# Designing a minibinder for an actinomycete alpha/beta hydrolase fold protein

The target is an alpha/beta hydrolase fold domain-containing protein from Actinomycetes.

Target sequence: RHVVAHAAQWGVDPARTAVFGESTGSMVTALAAIRARESGLLLRAQVLVNPAVDLTSTMYDHASFTEHASSPTLTVSYMRLLRRFAVPPGTDPRAMSPLYADDLSGLAPALVVVPTIDPLADHGRGYAERLRAAGTPARLTEYPGATHAFLSMPGVVPQAKAARAEILEFLRTAFA

Starting binder: MILSFGEPPFRARIFADRKSRTLFIIFSSEFDDDESLEEIALEALDSLGGDPVEIDPDEFFERS

The two are predicted to dock like this:
């Protein structure tokens, strides 16, 4: 609850807040949106790029994980290291897994950006589906042929420019 | 104090624009690059007619 409690102290409108994340940063972003709603604050937008939203034992059970396990930008071994670091001993992995949150209704409108060559692709697909099923507006945009972390590689992954433009359009609409 | 979401391996970058009263928060891990999201956030704030400043997360979260 610390994330959103201080916005008003800086002379900004806490309802005019957007949160952004990529990969595990998207996990934190999604959790921040949930906690803002629990505090009675609806954020204006959440942007989740190639999100990691399931850090439970099912993290590895999604079909995209098996299909793209040898991805050049995200290996299974690296994901195991990230999970061990992000979910320290004694921490409930469900608490760090917005995919399995008990209530996904009433959250900030979400843009979920999914590169299709990504072990995490089904994380984003599943989260967008659960948000929509709960009544939270969620746009899922898949970028065929893009790899994990593609947004930071516009000179190598041509889909990155389109994704940047989509994120800008989403934000302009949300803050219009 | 860094919020639980801003603790290692995670960090937050915070951009505030007082003209539009808008706050953009970028969450990342120590293993991820946030420069692309920073560029997008600053471009969006510029299109709102603002003049954004980056806030130190330690100051934003009221460390004493």
């Amino acid at each position: 609850r610390h994330v959103v409690a201080h916005a008003a102290q800086w002379g900004v409108d806490p309802a005019r807040t957007a949160v952004f994340g990529e990969s595990t940063g998207s996990m934190v972003t999604a959790l921040a949106a949930i906690r803002a709603r629990e505090s009675g604050l609806l954020l204006r937008a959440q942007v989740l790029v190639n999100p990691a939203v399931d850090l439970t034992s099912t993290m590895y059970d999604h079909a995209s994980f098996t299909e793209h396990a040898s991805s050049p930008t995200l290996t299974v071994s690296y994901m195991r290291l990230l999970r061990r670091f992000a979910v320290p001993p004694g921490t409930d992995p469900r608490a760090m897994s917005p995919l399995y949150a008990d209530d996904l209704s009433g959250l900030a409108p979400a843009l979920v950006v999914v590169p299709t060559i990504d072990p995490l692709a089904d994380h984003g697909r599943g989260y967008a589906e659960r948000l929509r099923a709960a009544g939270t507006p969620a746009r899922l945009t898949e970028y065929p042929g893009a790899t994990h972390a593609f947004l930071s590689m516009p000179g190598v992954v041509p889909q990155a420019k389109a994704a940047r433009a989509e994120i800008l359009e989403f934000l302009r609409t949300a803050f219009a | 104090m860094i919020l639980s979401f801003g603790e290692p391996p995670f960090r937050a970058r915070i951009f505030a624009d007082r003209k539009s009263r808008t706050l953009f928060i970028i969450f990342s891990s120590e293993f991820d690059d946030d420069e692309s999201l920073e560029e997008i956030a600053l471009e969006a704030l510029d299109s709102l007619g603002g003049d954004p400043v980056e806030i130190d997360p330690d100051e934003f979260f009221e460390r004493s």

All structures and binding outcomes here are computed predictions, and none has been measured.

## The binder's strands and neighboring loops

What do the binder mutations R21E and E62Q do to predicted affinity? Nothing meaningful, so the starting binder remains the best design so far. Binder E21 brings a negative charge near target D13 but keeps the backbone hydrogen bond to it, which needs no particular side chain. Binder Q62 gains a backbone hydrogen bond to target H6.

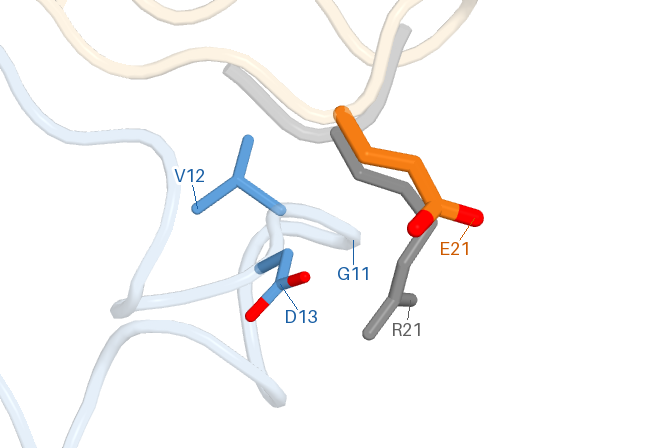
R21E beside target G11, V12 and D13, with the old side chain gray, the new one orange and target residues blue. These views use one predicted model apiece and draw its polar contacts as dashes; the description keeps to bonds found in a majority of the models.

Do F24A, F31D and D32Q give better predicted affinity than the best design so far? No, about equal. Binder A24 retains target F20 but loses A18 and F175, and binder D31 gives up target Y78, L82 and F85. Binder Q32 hydrogen-bonds to the backbone of target E22. New contacts may offset the lost aromatic rings, but this trial cannot separate the effects.

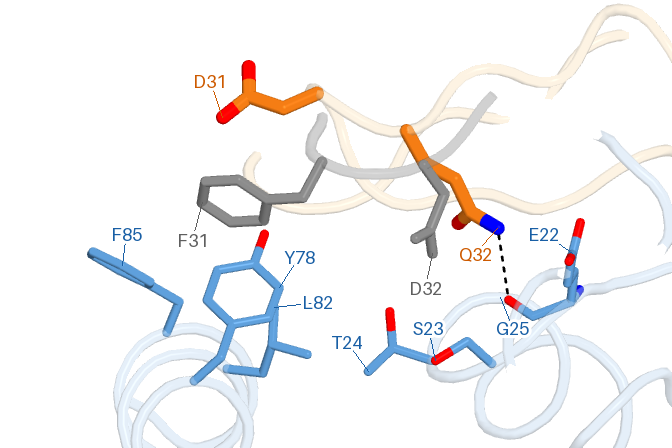
D32Q and F31D with target E22 to G25, Y78, L82 and F85.

Is the modelled interaction likely to be reinforced by F10M, E43I and S47Q? No, it is likely left as is. In the binder's first strand, M10 keeps target V28 but loses M27 and A86, which the ring reached. In the binder's helix, I43 lies against target L168 as glutamate did, and Q47 finds no lasting partner.

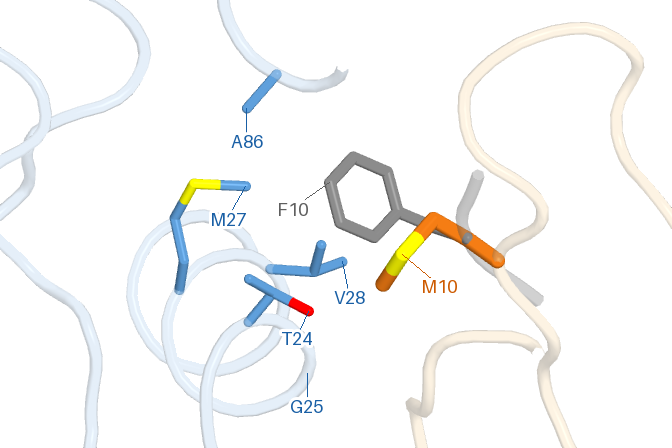
F10M with target T24, G25, M27, V28 and A86.

Would switching to L3M, E43D and E62Q improve predicted binding? No, it is a lateral change. Binder residue 3 trades target V3 for M96, one hydrophobic partner for another. Binder D43 adds a salt bridge to target R164, while Q62 makes no stable contact this time.

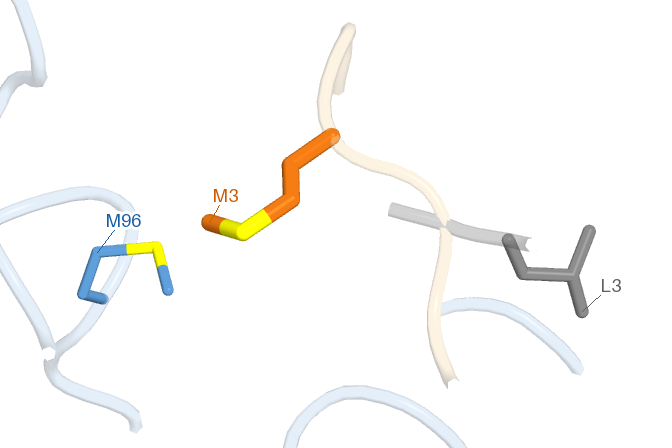
L3M near target M96, with the old binder overlaid on the new pose.

Is the R18H, R21K and F31M variant predicted to bind more strongly or more weakly? Neither; it is on par with the best design so far. Binder H18 loses arginine's hydrogen bond to the backbone of target W10, while K21 stays backbone-paired with target D13. Flexible, nonpolar binder M31 covers target Y78, L82 and F85 as phenylalanine did, and adds L81.

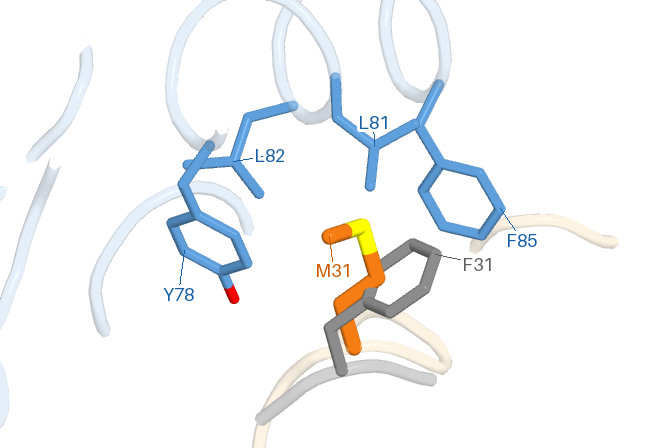
F31M with target Y78, L81, L82 and F85.

## The binder's helix and the strands beside it

What do R18A and I40E do to predicted affinity? It holds steady. Binder A18 cannot hydrogen-bond to target W10 as arginine did. Binder E40 touches target R164 but abandons L151, I167 and L168, nonpolar residues that would ordinarily suit isoleucine better. Gains elsewhere, including binder A41 against target F20, may compensate.

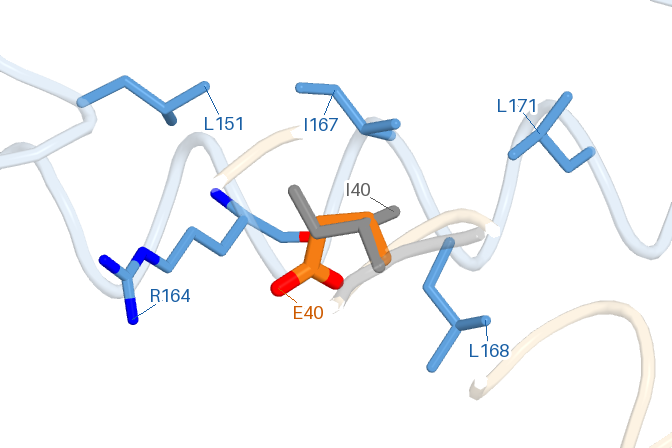
I40E with target L151, R164, I167, L168 and L171.

Do L23V and S36A give better computed affinity? Yes, and this becomes the best design so far. Binder V23 keeps leucine's contacts with target V12 and T17 and its backbone pairing with R16 and A18. Binder A36 gives up a hydrogen bond to the backbone of target L151 and nestles against L151 and S152. Valine favors strands and alanine favors helices, so either mutation may steady its part of the binder.

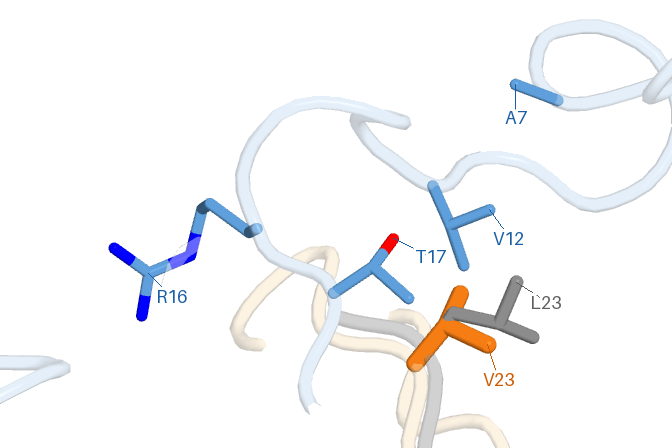
L23V with target A7, V12, R16 and T17.

Are A16R and S28I likely to reinforce the modelled interaction? No, they likely leave it unchanged, and neither is kept. Binder R16 hydrogen-bonds to the backbone of target W10, but binder R18 stops doing so, which looks like an exchange rather than a gain. Binder R21 loses its pairing with target D13, and binder I28 has no steady partner.

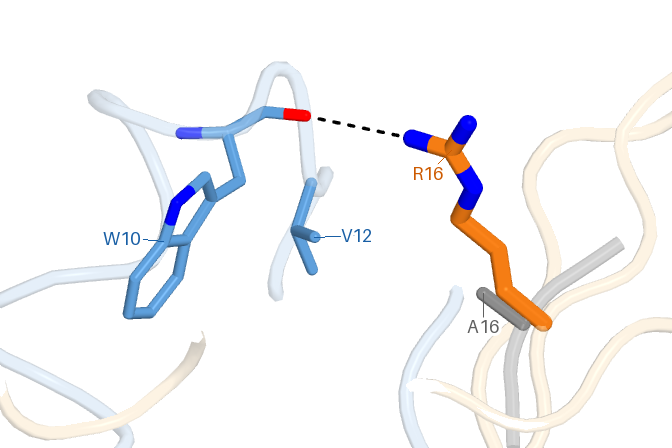
A16R with target W10 and V12.

Would adopting E7P and S47E improve predicted binding? Yes, and both are carried forward. Serine at binder position 47 only grazed target R172, whereas the longer, negative glutamate forms a salt bridge with it. Neutral glutamine made no such contact earlier, which suggests that charge matters. Binder P7 has no steady target contact here but could stiffen its loop, so the credit cannot be assigned.

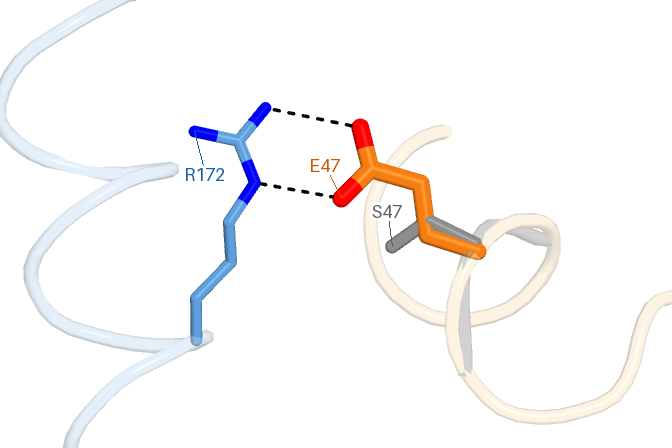
S47E with target R172.

Is the I14V, A44L and S64N variant a stronger or weaker binder in the prediction? Weaker, so it is set aside. Binder L44 adds target R172 to alanine's contact with L171, but binder F24 loses its own hold on target L171. The larger side chain may crowd that spot. Binder V14 stays off the target, and N64, like serine, only brushes target H2 and V4.

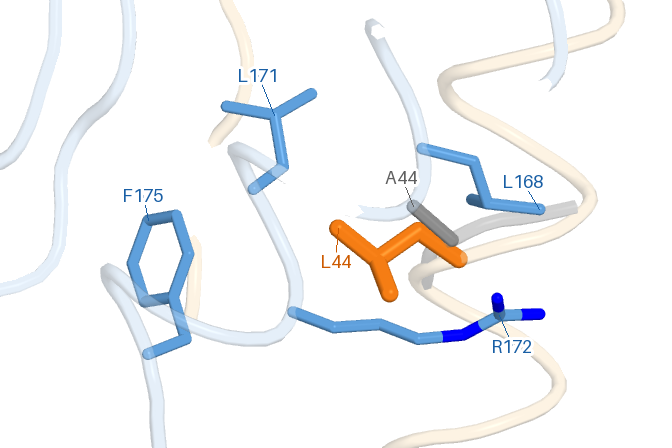
A44L with target L168, L171, R172 and F175.

What do S29P, E38V and V53Q do to predicted affinity? They raise it, giving a new best design so far. Binder P29 just grazes target T24 and G25, and binder positions 38 and 53 have no lasting target contact before or after. Hydrogen bonds to target Y78 and T24 even disappear. The contacts do not explain the gain, which may arise within the binder's own fold.

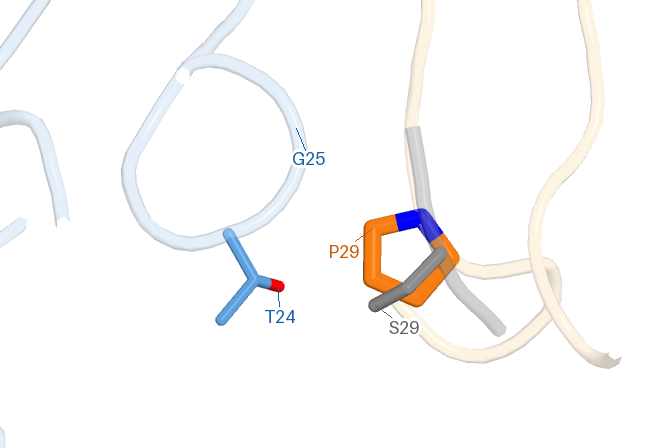
S29P with target T24 and G25.

## The binder's N-terminal loop

Do M1L, F5D and P9G give better predicted affinity than the best design so far? No, far poorer. Binder L1 loosens methionine's contact with target L41, and G9 loosens proline's with target F85, while probably making the loop floppier. Binder F5 lay against target V3, V28, A32 and R35 in the starting design but by now only skims V28. Its replacement, aspartate, skims target V3.

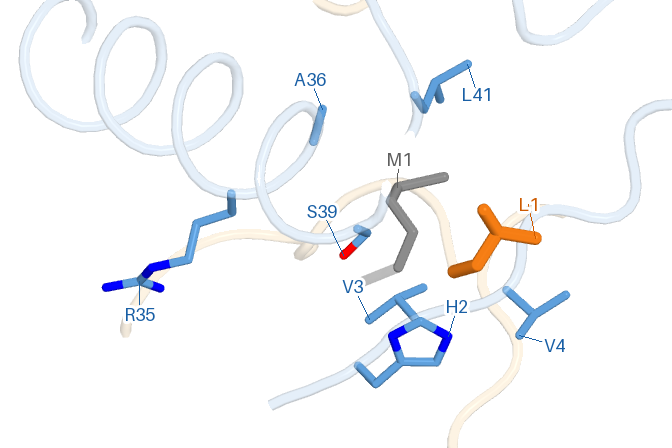
M1L with target H2, V3, V4, R35, A36, S39 and L41.

Is the modelled interaction likely to be reinforced by F5D and F61L? No, it is likely to be badly undermined. Binder L61 still meets target V3, and binder D5 makes only glancing contact with target R1, V3 and V28. Little visible contact is lost, so the cost may lie in putting a charge into nonpolar surroundings.

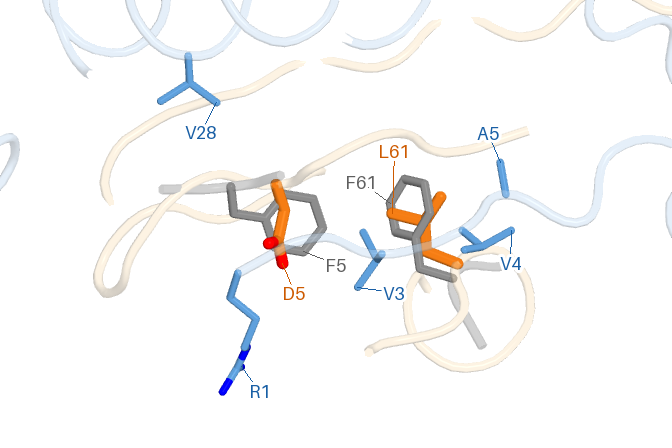
F5D and F61L with target R1, V3, V4, A5 and V28.

Would taking F5D with D17E improve predicted binding? No, it is a large setback, even though binder D5 now forms a salt bridge with target R1. Binder E17 brushes target V12 just as aspartate did. F5D is never tested alone, but every variant carrying it falls sharply. That suggests the phenylalanine matters more than its light contact implies, perhaps by shaping the loop.

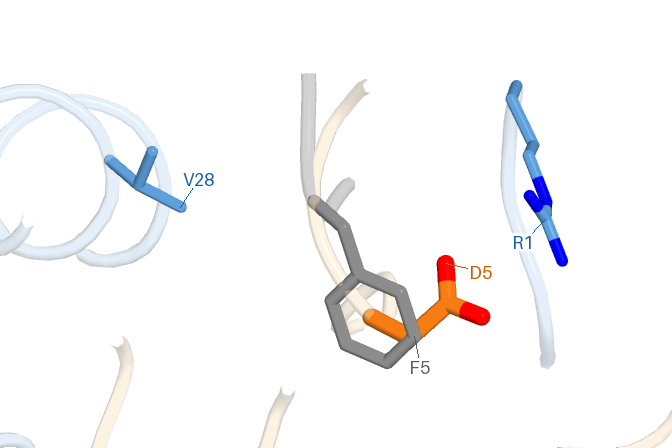
F5D with target R1 and V28.

## The binder's helix, central strand and C-terminal tail

Is the A44L and E62G variant predicted to be stronger or weaker than the best design so far? Much weaker. Binder L44 spreads across target L168, L171 and R172, while binder F27 and F31 lose target A32 and F85, respectively. Binder G62 keeps a backbone hydrogen bond to target H6 but loses glutamate's packing there. Both A44L variants decline, consistent with limited room at that position, although the glycine may contribute.

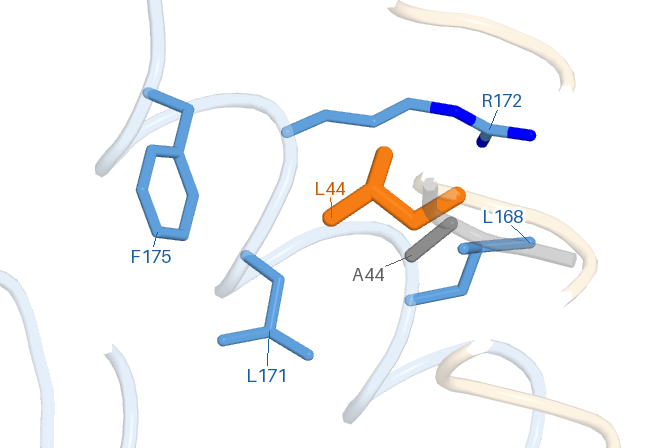
A44L with target L168, L171, R172 and F175.

What do F24A and S64N do to computed affinity? They lower it sharply. The ring of binder F24 spans target A18, F20, L171 and F175, and alanine retains only F20. Binder N64 remains at the fringe near target H2 and V4. Lost hydrophobic packing is a plausible cause, but F24A was tolerated earlier with other mutations, so its effect may depend on context. S64N also appeared in an earlier decline and cannot be cleared.

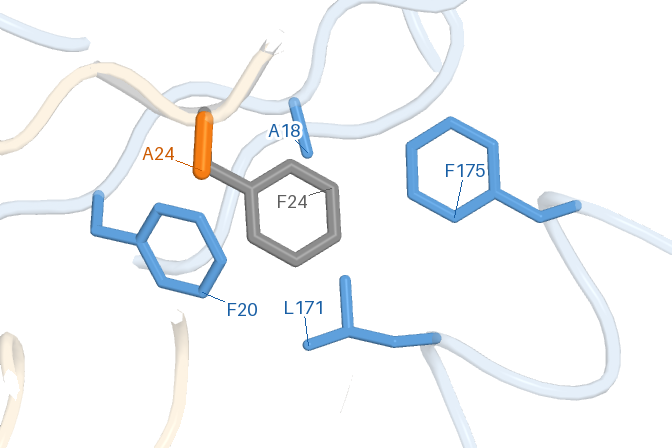
F24A with target A18, F20, L171 and F175.

Do E39N, I55E and F60L give better predicted affinity? No, much poorer. Neutral binder N39 loses the salt bridge to target R164, though binder E43 forms one instead. Charged binder E55 leaves the ring of target W10, where isoleucine rested, while binder L60 stays on it. Thinner nonpolar cover for that tryptophan may contribute, but no mutation is isolated.

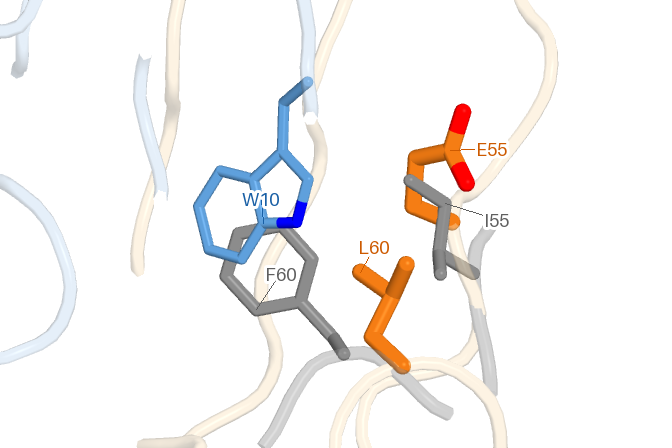
F60L and I55E at target W10, with the old binder overlaid on the new pose.

## What the predictions favor at this interface

The best design overall carries E7P, L23V, S29P, S36A, E38V, S47E and V53Q. It is predicted to bind far better than the starting binder, with a confidently modelled interface.

Final binder: MILSFGPPPFRARIFADRKSRTVFIIFSPEFDDDEALVEIALEALDELGGDPQEIDPDEFFERS

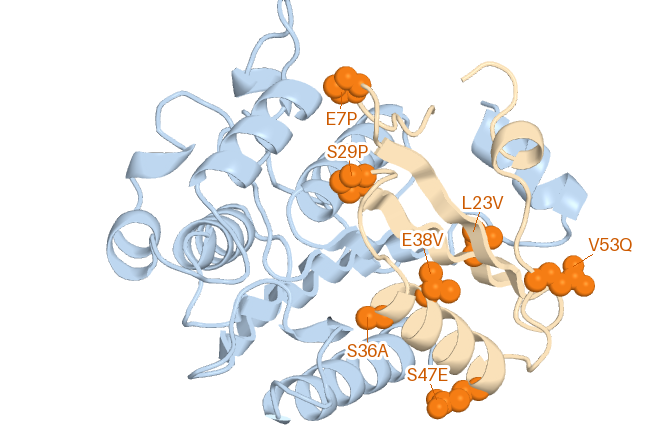
The final complex, with the target pale blue, the binder pale orange and side chains that differ from the start as orange spheres.

The predictions favor a binder strand, residues 21 to 27, whose backbone pairs with target D13, R16, A18 and F20. Its hydrophobic side chains cover the neighboring surface: V23 on target V12, F24 between target F20, L171 and F175, and F27 on target V19, V28, T29 and A32.

Along the binder's helix, the favored pattern is small residues at 36 and 44, larger nonpolar ones at 37, 40 and 48, and glutamates at 39 and 47 facing target R164 and R172. Around the edges, the best design keeps binder F5, sets P9 against target F85, and covers target W10 with I55 and F60. Binder positions 10, 18, 21, 31, 40 and 43 tolerated substitution in the starting design.

The predictions argue most consistently against aspartate at binder position 5 and leucine at 44. They also suggest caution about shrinking binder F24, introducing S64N, placing glycine at 9 or 62, or stripping nonpolar cover from target W10. Every mutation was tested in combination, so these preferences remain inferences.